# Designing a minibinder for bacterial adenylate kinase

Target, bacterial adenylate kinase: MPDLVCFVGCMGSGKDYQSKLLIENGFKLINIGDSLREMAWDILGWKPNNDEEYEEFKKKNLISCEGLIHQELSGRQFLQNLGTQAIRKRFPDFWIELWKNKVSKELSRGSNIVCSDIRFLKEVEVAINISSNAKIIFCNYKSERYNCTDKHESEQLAQKILSDGFNDLDLVSHQYIKALL

Starting binder, 74 residues: MKISERILKGFLGFLDEIEDLFESNGNEELVEMIREFKDEFRELAKNGDGSFEVWMDRFIEALGEILEAYVKSR

Modelled complex:
């Protein structure tokens, strides 16, 4: 049975590092945000090589291209405009549906899958429903950019797991997740 | 690659993912709807004149129609 491994953790907790280790061992990375980001990178003709470039992209103003962007937008605003305005109002879970479909197909082909951008309880619920073999792993390595005090709703799941006494790289059982639903 | 070709590539790539989802669900009517929108965007790219904002407005409208049809079909 192929593996589905999902890393959950606060900002700077080592999720991407752990994902790289699995990728080096033959896992395929499929993230929930891939659909939006891949569309954006194609349109822009550029993609970040690492997290630092991605964070810089989100902060800086995009320069208007001929016929592409008529106003100065930050990379964050561009992604928000591209992906969330119409879809979020009508079907906020649509990004998860696309992700579920991609992951389910790759698992059926025998691929091992890793996801590093789980943020919400609903996303973990979908992951454990895709596969009884889904492994939810808590990350809590205290990197230089570590921050587990942000009040944003996307950080609440990781903060709950931390407050319940989980340690770095602990397996988060399906029973624990279901109790939170 | 020209800007219009990059925009088209981005939009078609996303619509391909939606088409895949609808095919997995066995919804032939929704698959046809996606294919018609893909053809519309290919024609827009050939005719070439819109700004990114015009293309984005049409893309958001098309997604709205697709998602409304999808919600009704469930």
């Amino acid at each position: 049975m192929p593996d589905l491994v999902c890393f959950v953790g606060c900002m700077g907790s080592g999720k991407d590092y752990q994902s790289k280790l699995l990728i080096e061992n033959g896992f395929k990375l499929i993230n929930i945000g891939d659909s939006l980001r891949e569309m954006a990178w194609d349109i822009l003709g550029w993609k970040p090589n690492n997290d630092e470039e991605y964070e810089e992209f989100k902060k800086k103003n995009l320069i208007s291209c001929e016929g592409l962007i008529h106003q100065e937008l930050s990379g964050r605003q561009f992604l928000q405009n591209l992906g969330t305005q119409a879809i979020r109002k009508r079907f906020p879970d649509f990004w998860i549906e696309l992700w579920k479909n991609k992951v389910s197909k790759e698992l059926s082909r025998g691929s091992n899958i890793v996801c590093s951008d789980i943020r919400f309880l609903k996303e973990v619920e979908v992951a454990i429903n895709i596969s009884s073999n889904a492994k939810i792993i808590f990350c809590n390595y205290k990197s230089e950019r570590y921050n587990c005090t942000d009040k944003h709703e996307s950080e609440q799941l990781a903060q709950k797991i931390l407050s319940d006494g989980f340690n770095d790289l602990d397996l988060v059982s399906h029973q624990y997740i279901k109790a939170l639903l | 690659m020209k800007i219009s070709e990059r925009i088209l590539k981005g939009f078609l790539g996303f619509l391909d993912e939606i088409e895949d989802l609808f095919e997995s669900n066995g919804n032939e009517e929704l698959v046809e709807m996606i294919r018609e929108f893909k053809d519309e965007f290919r024609e827009l790219a050939k005719n070439g004149d819109g700004s990114f904002e015009v293309w984005m407005d049409r893309f958001i409208e098309a997604l709205g129609e697709i998602l409304e049809a999808y919600v009704k079909s469930r």

The site is mostly helical. The target offers hydrophobic surface from Met39, Ile43 and the loop residue Leu68 across to Ile87, Phe91, Phe94, Trp95 and Leu98, bordered by polar residues such as Asp42, Asn101, Lys102 and Lys105. The binder meets it with helices 1 and 3.

All structures and effects here are computed, not measured, with outcomes resting on a prediction model's interface score. Each variant is compared with its parent, the best design so far. Residues belong to the binder unless assigned to the target.

## Variant 1

The combination p.Ile3Leu, p.Phe14Ala and p.Phe52Tyr is far inferior by the score. In helix 1, Phe14 lies against target Ser35, Met39, Ile87, Trp95 and Leu98, whereas alanine only grazes Met39. Leu3 loses target Cys65 and Glu66, and Tyr52 loses target Phe78. Removing the Phe14 ring is a plausible main cause, though it is not isolated here.

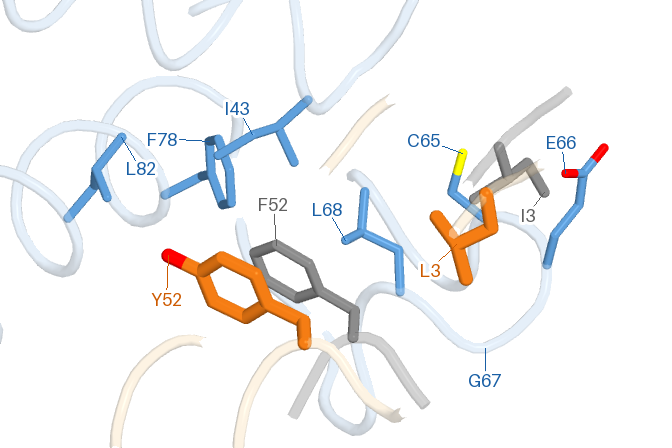
Substitutions p.Phe52Tyr and p.Ile3Leu near target Ile43, Leu68 and Phe78, with old side chains gray, new ones orange and target residues blue. Dashes in these pictures mark polar contacts in a single prediction; the text counts only contacts that most of the models share.

## Variant 2

With p.Lys9Arg, p.Leu63Phe and p.Leu67Arg, the design is less likely to bind, by the model. Arg9 lacks the lysine's salt bridge to target Asp42. In helix 3, Phe63 gains target Ile87, Arg90, Phe91 and Phe94, while Arg67 gives up target Ile87 and Phe94 and hydrogen-bonds to the target's Arg90 backbone. A charge beside this hydrophobic patch may cost more than the new ring supplies.

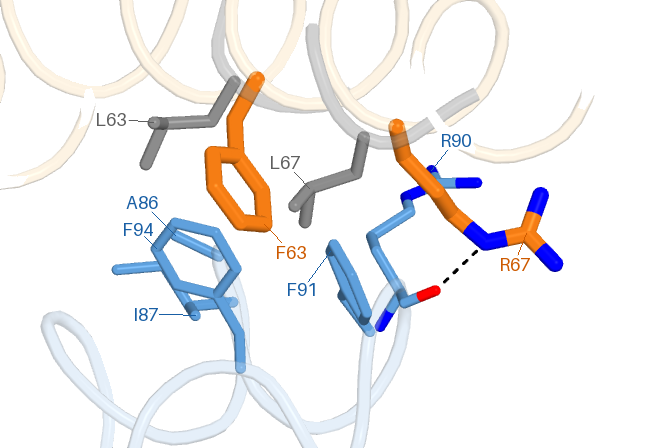
Substitutions p.Leu63Phe and p.Leu67Arg beside target Ile87, Arg90 and Phe94.

## Variant 3

Alone, p.Glu17Ile is predicted to be damaging. Glu17, in helix 1, hydrogen-bonds to target Ser35 and pairs with target Lys102. Isoleucine touches target Ser35 and Leu98 but makes neither polar bond. Those bonds apparently outweigh any repulsion from nearby target Glu38.

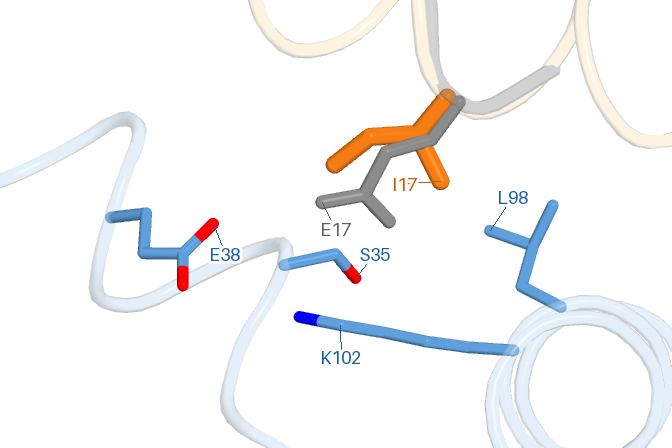
Substitution p.Glu17Ile among target Ser35, Glu38, Leu98 and Lys102.

## Variant 4

Together, p.Arg6Leu, p.Asp20Thr and p.Glu53Tyr make binding far less likely, by the model. In the parent, Arg6 and Glu53 hydrogen-bond to the target backbone at Ile43 and His70 respectively, and Asp20 pairs with target Lys105. The variant cannot be placed reliably, so blaming the loss of these links remains an inference.

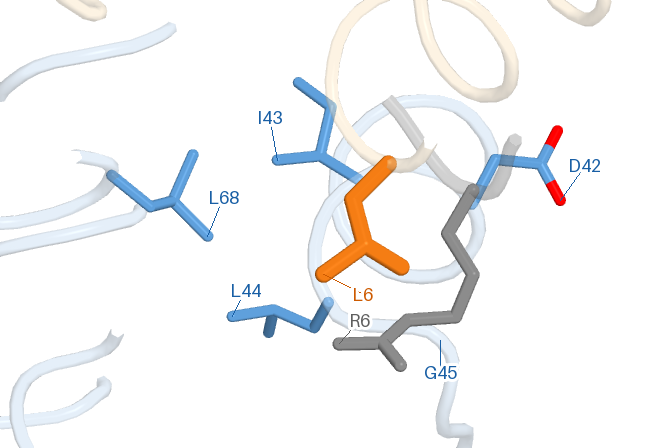
Substitution p.Arg6Leu with target Asp42, Ile43 and Leu44.

## Variant 5

The substitution p.Leu63Met is superior by the score. Leu63 has no consistent partner, but methionine reaches target Ala86, which Phe59 now touches too. Its flexible, unbranched chain may help helix 3 settle against the target. Met63 is carried forward in the new parent.

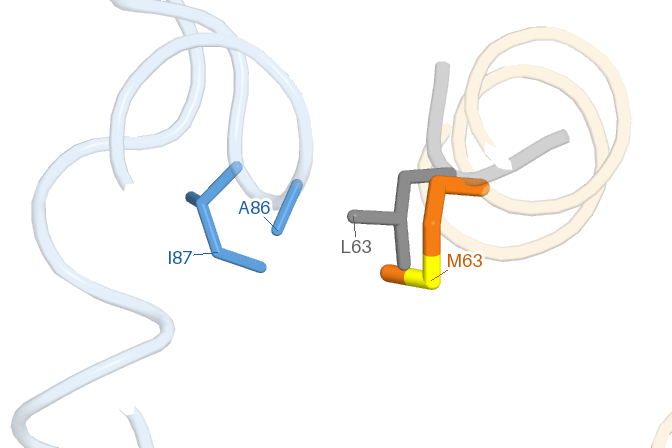
Substitution p.Leu63Met beside target Ala86 and Ile87.

## Variant 6

The model predicts p.Leu21Tyr to be severely damaging. Tyrosine keeps this helix 1 position's contacts with target Phe94, Leu98 and Asn101 and adds a hydrogen bond to target Glu97, while Tyr70 loses target Phe94. Crowding by the larger ring is possible, but the contacts hardly explain so large a drop.

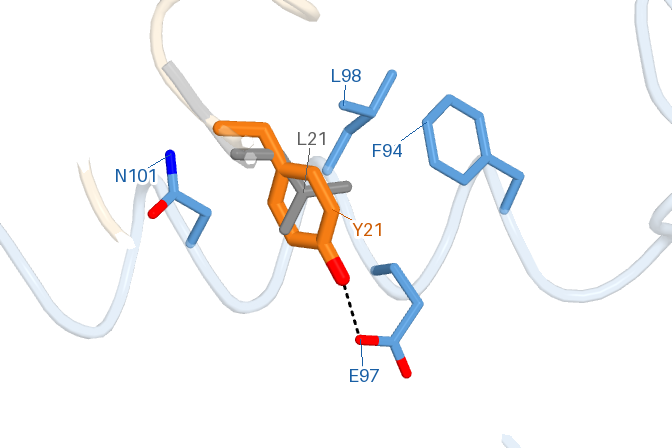
Substitution p.Leu21Tyr among target Phe94, Glu97, Leu98 and Asn101.

## Variant 7

By the score, p.Glu68Leu is inferior to the parent. Glu68, in helix 3, forms a salt bridge with target Arg90; leucine merely brushes target Phe91. Phe59 and Met63 also leave target Ala86, suggesting that the charge pair helps position the helix.

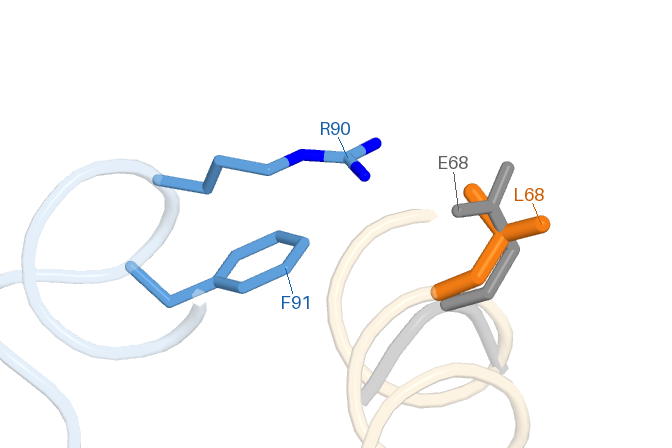
Substitution p.Glu68Leu near target Arg90 and Phe91.

## Variant 8

A design carrying p.Phe14Leu is less likely to bind, by the model. Leucine retains target Met39 and Trp95 but misses target Ser35, Ala86, Ile87 and Leu98. As with alanine earlier, a smaller side chain seems unable to fill this pocket.

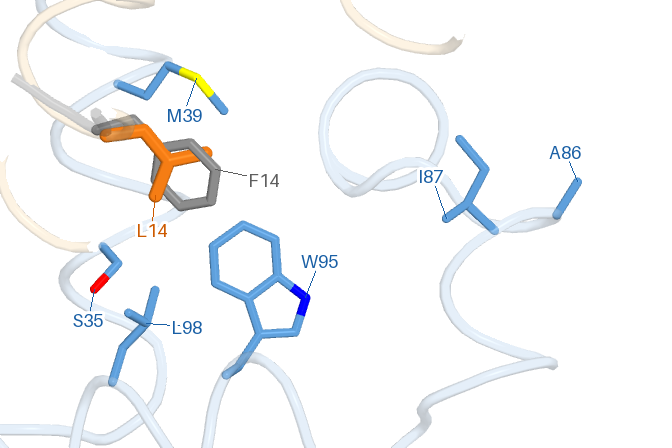
Substitution p.Phe14Leu among target Met39, Ile87, Trp95 and Leu98.

## Variant 9

The set p.Ile3Phe, p.Ser51Thr and p.Ile60Asp is predicted to be advantageous. Phe3 keeps target Leu68 and exchanges target Glu66 for Ile43 and Cys65. In the loop before helix 3, where serine has no steady contact, Thr51 rests on target Leu68 and hydrogen-bonds to target His70.

Ile60 simply touches target Gln85, whereas Asp60 also meets target Thr84 and hydrogen-bonds to the target backbone at Gln85 and Ala86. A carboxylate suits exposed backbone NH groups, but no single substitution can claim the gain. All three join Met63 in the new parent.

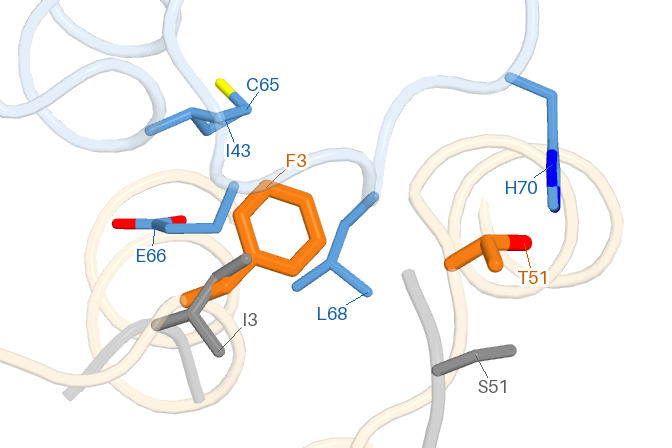
Substitutions p.Ile3Phe and p.Ser51Thr near target Ile43, Cys65, Leu68 and His70.

## Variant 10

Combining p.Ile18Leu, p.Asp20Trp and p.Met63Ala gives a far inferior design by the score. Leu18 preserves the contact with target Phe94. Trp20 lies along the polar border but forfeits aspartate's hydrogen bond to target Asn101 and salt bridge to target Lys105. Met63 touches target Ile87 and Phe94 in this parent; alanine reaches only the former. Either loss could contribute.

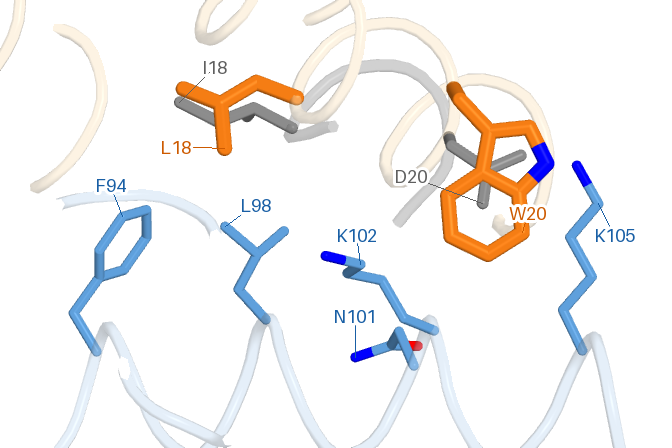
Substitutions p.Asp20Trp and p.Ile18Leu near target Phe94, Asn101 and Lys105.

## Variant 11

Jointly, p.Phe11Ile, p.Phe52Tyr and p.Gly64Ala are predicted to be tolerated, and the parent stays. Phe11 covers target Met39 and Ile43, while isoleucine only skims Met39. Tyr52 keeps the backbone hydrogen bond to target Leu68 but loses target Asn81, and Ala64 leans on target Arg90. These effects may be small or may cancel.

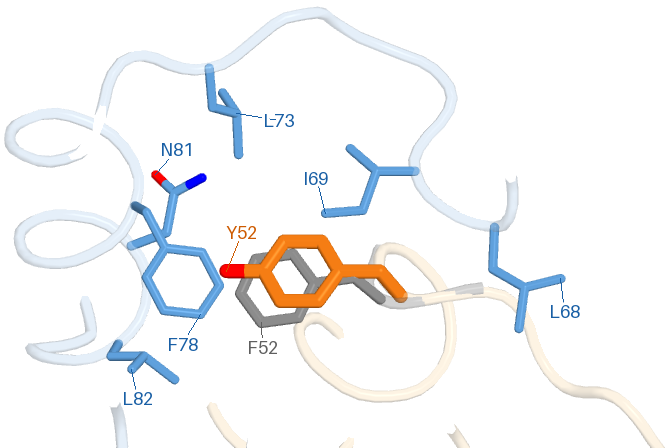
Substitution p.Phe52Tyr among target Leu68, Ile69, Phe78 and Asn81.

## Variant 12

By the score, p.Ser24Asn is about level with the parent and is not kept. Ser24, in helix 1, hydrogen-bonds to target Asn101 and Lys105. Asparagine keeps only the first bond, so the second appears dispensable.

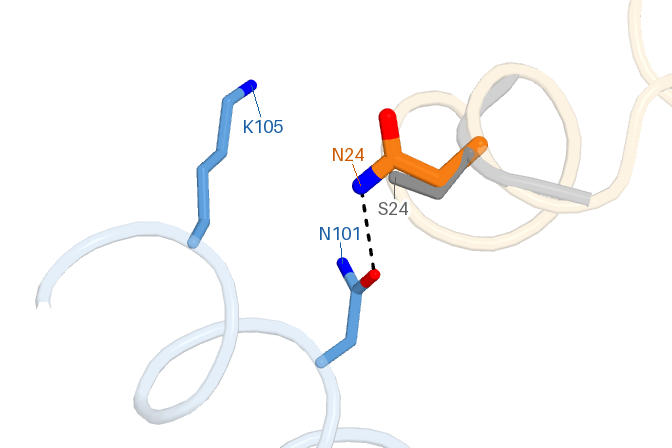
Substitution p.Ser24Asn beside target Asn101 and Lys105.

## Variant 13

With p.Leu67Ile, binding is about as likely, by the model, and Leu67 stays. Isoleucine loses target Phe91 but still covers target Ala86, Ile87, Arg90 and Phe94. Either aliphatic shape seems to suit this patch.

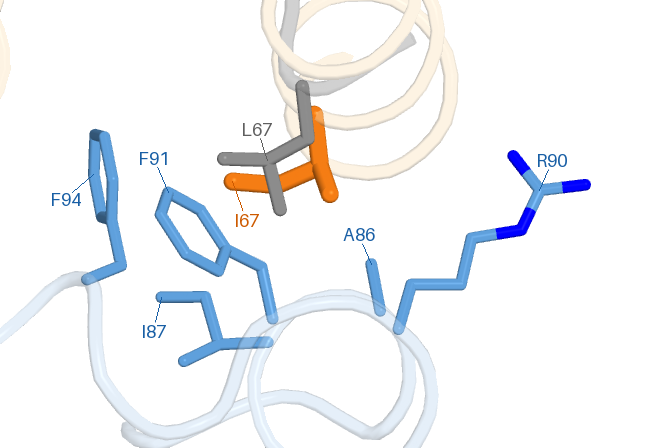
Substitution p.Leu67Ile among target Ile87, Arg90, Phe91 and Phe94.

## Variant 14

The trio p.Leu21Gln, p.Thr51Tyr and p.Phe52Val is predicted to be highly damaging. Gln21 loses target Phe94, and Tyr51 lacks threonine's hydrogen bond to target His70. Val52 touches target Leu68 without the former backbone bond and misses target Ile69, Phe78 and Asn81. Two separate parts of the interface probably suffer at once.

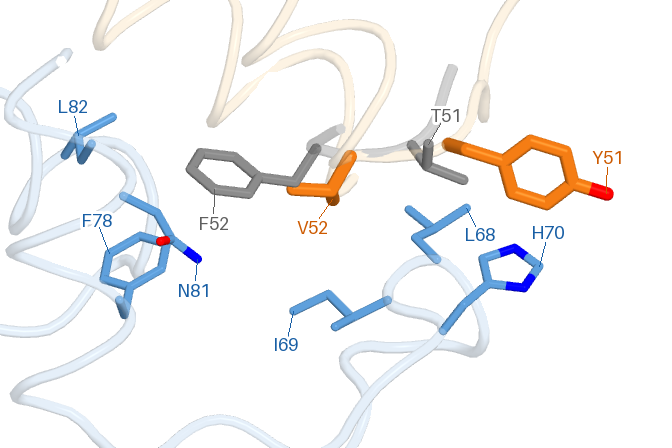
Substitutions p.Phe52Val and p.Thr51Tyr near target Leu68, His70 and Phe78.

## Variant 15

The model predicts p.Lys9Tyr to be tolerated, leaving the parent in place. Tyrosine trades the salt bridge to target Asp42 for a glancing contact. This helix 1 charge pair appears to contribute little, unlike those at positions 17 and 68.

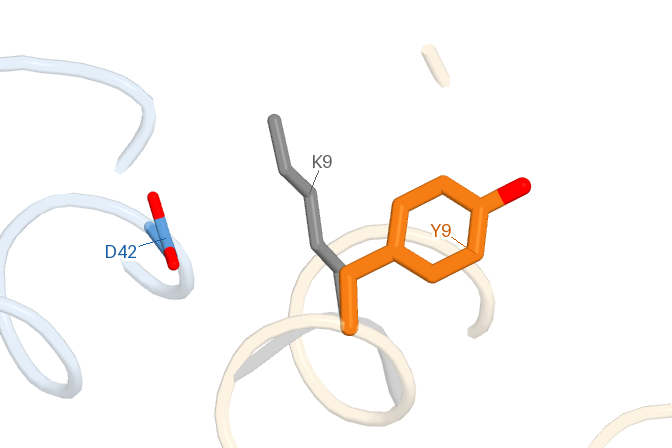
Substitution p.Lys9Tyr beside target Asp42.

## Variant 16

A variant with p.Lys9His, p.Thr51Val and p.Asp60Leu is much inferior by the score. His9 replaces the salt bridge to target Asp42 with a hydrogen bond. Valine resembles threonine in shape but has no hydroxyl for target His70, and Leu60 cannot accept hydrogen bonds from the target backbone at Gln85 and Ala86. Since position 9 tolerates tyrosine, positions 51 and 60 are the likelier causes.

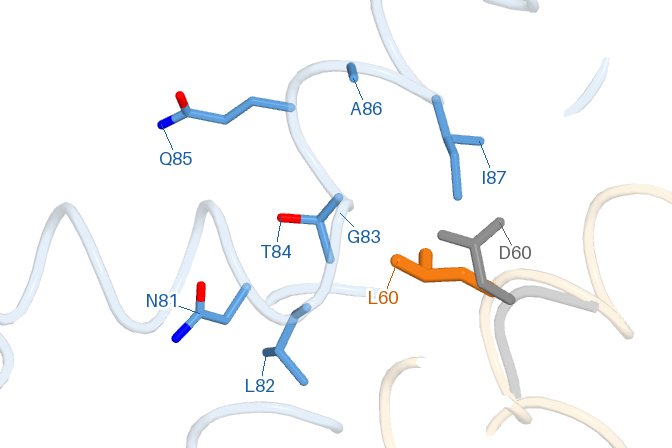
Substitution p.Asp60Leu near target Asn81, Gln85 and Ala86.

## Variant 17

Introducing p.Arg6Phe, p.Lys9Glu and p.Asp20Leu leaves the design far less likely to bind, by the model. Its placement is too uncertain to read new contacts. The substitutions remove the groups linking Arg6 to target Glu66 and the Ile43 backbone, and Asp20 to target Asn101 and Lys105. Glu9 may also repel target Asp42.

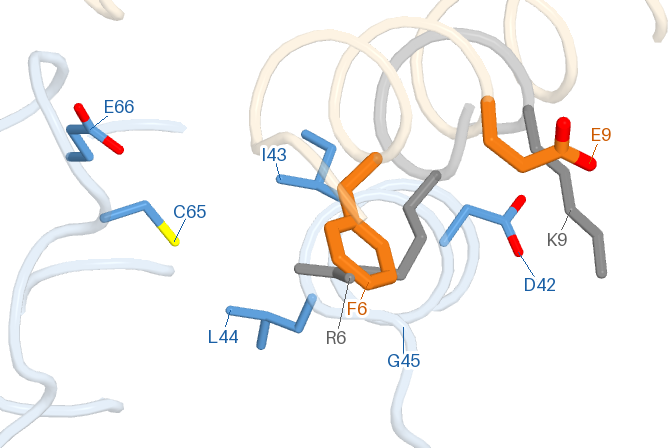
Substitutions p.Arg6Phe and p.Lys9Glu with target Asp42, Ile43 and Glu66.

## The resulting design

The best design is variant 9, carrying p.Ile3Phe, p.Ser51Thr, p.Ile60Asp and p.Leu63Met. It is far superior to the start by the score, and its interface is predicted with confidence.

Final sequence: MKFSERILKGFLGFLDEIEDLFESNGNEELVEMIREFKDEFRELAKNGDGTFEVWMDRFDEAMGEILEAYVKSR

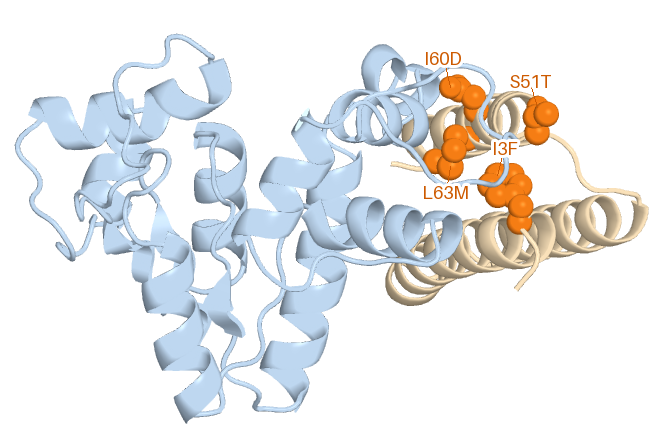
The final complex, with the target pale blue, the binder pale orange and side chains that differ from the start as orange spheres.

## What this target wants

The predictions favor a closely fitted hydrophobic center: phenylalanine at binder position 14, leucine at 21, methionine at 63, and leucine or isoleucine at 67. Around it, they favor glutamates at 17 and 68, facing target Lys102 and Arg90.

Evidence from combined substitutions also supports Phe3, Thr51 and Phe52 along the target's Leu68 loop, Asp60 against the target backbone, and Arg6 and Asp20 at the polar edges. Positions 9 and 24 appear more permissive.

The predictions argue against shrinking Phe14, putting tyrosine at 21, or replacing well-paired polar groups, notably Glu17 and Glu68, with hydrophobic side chains.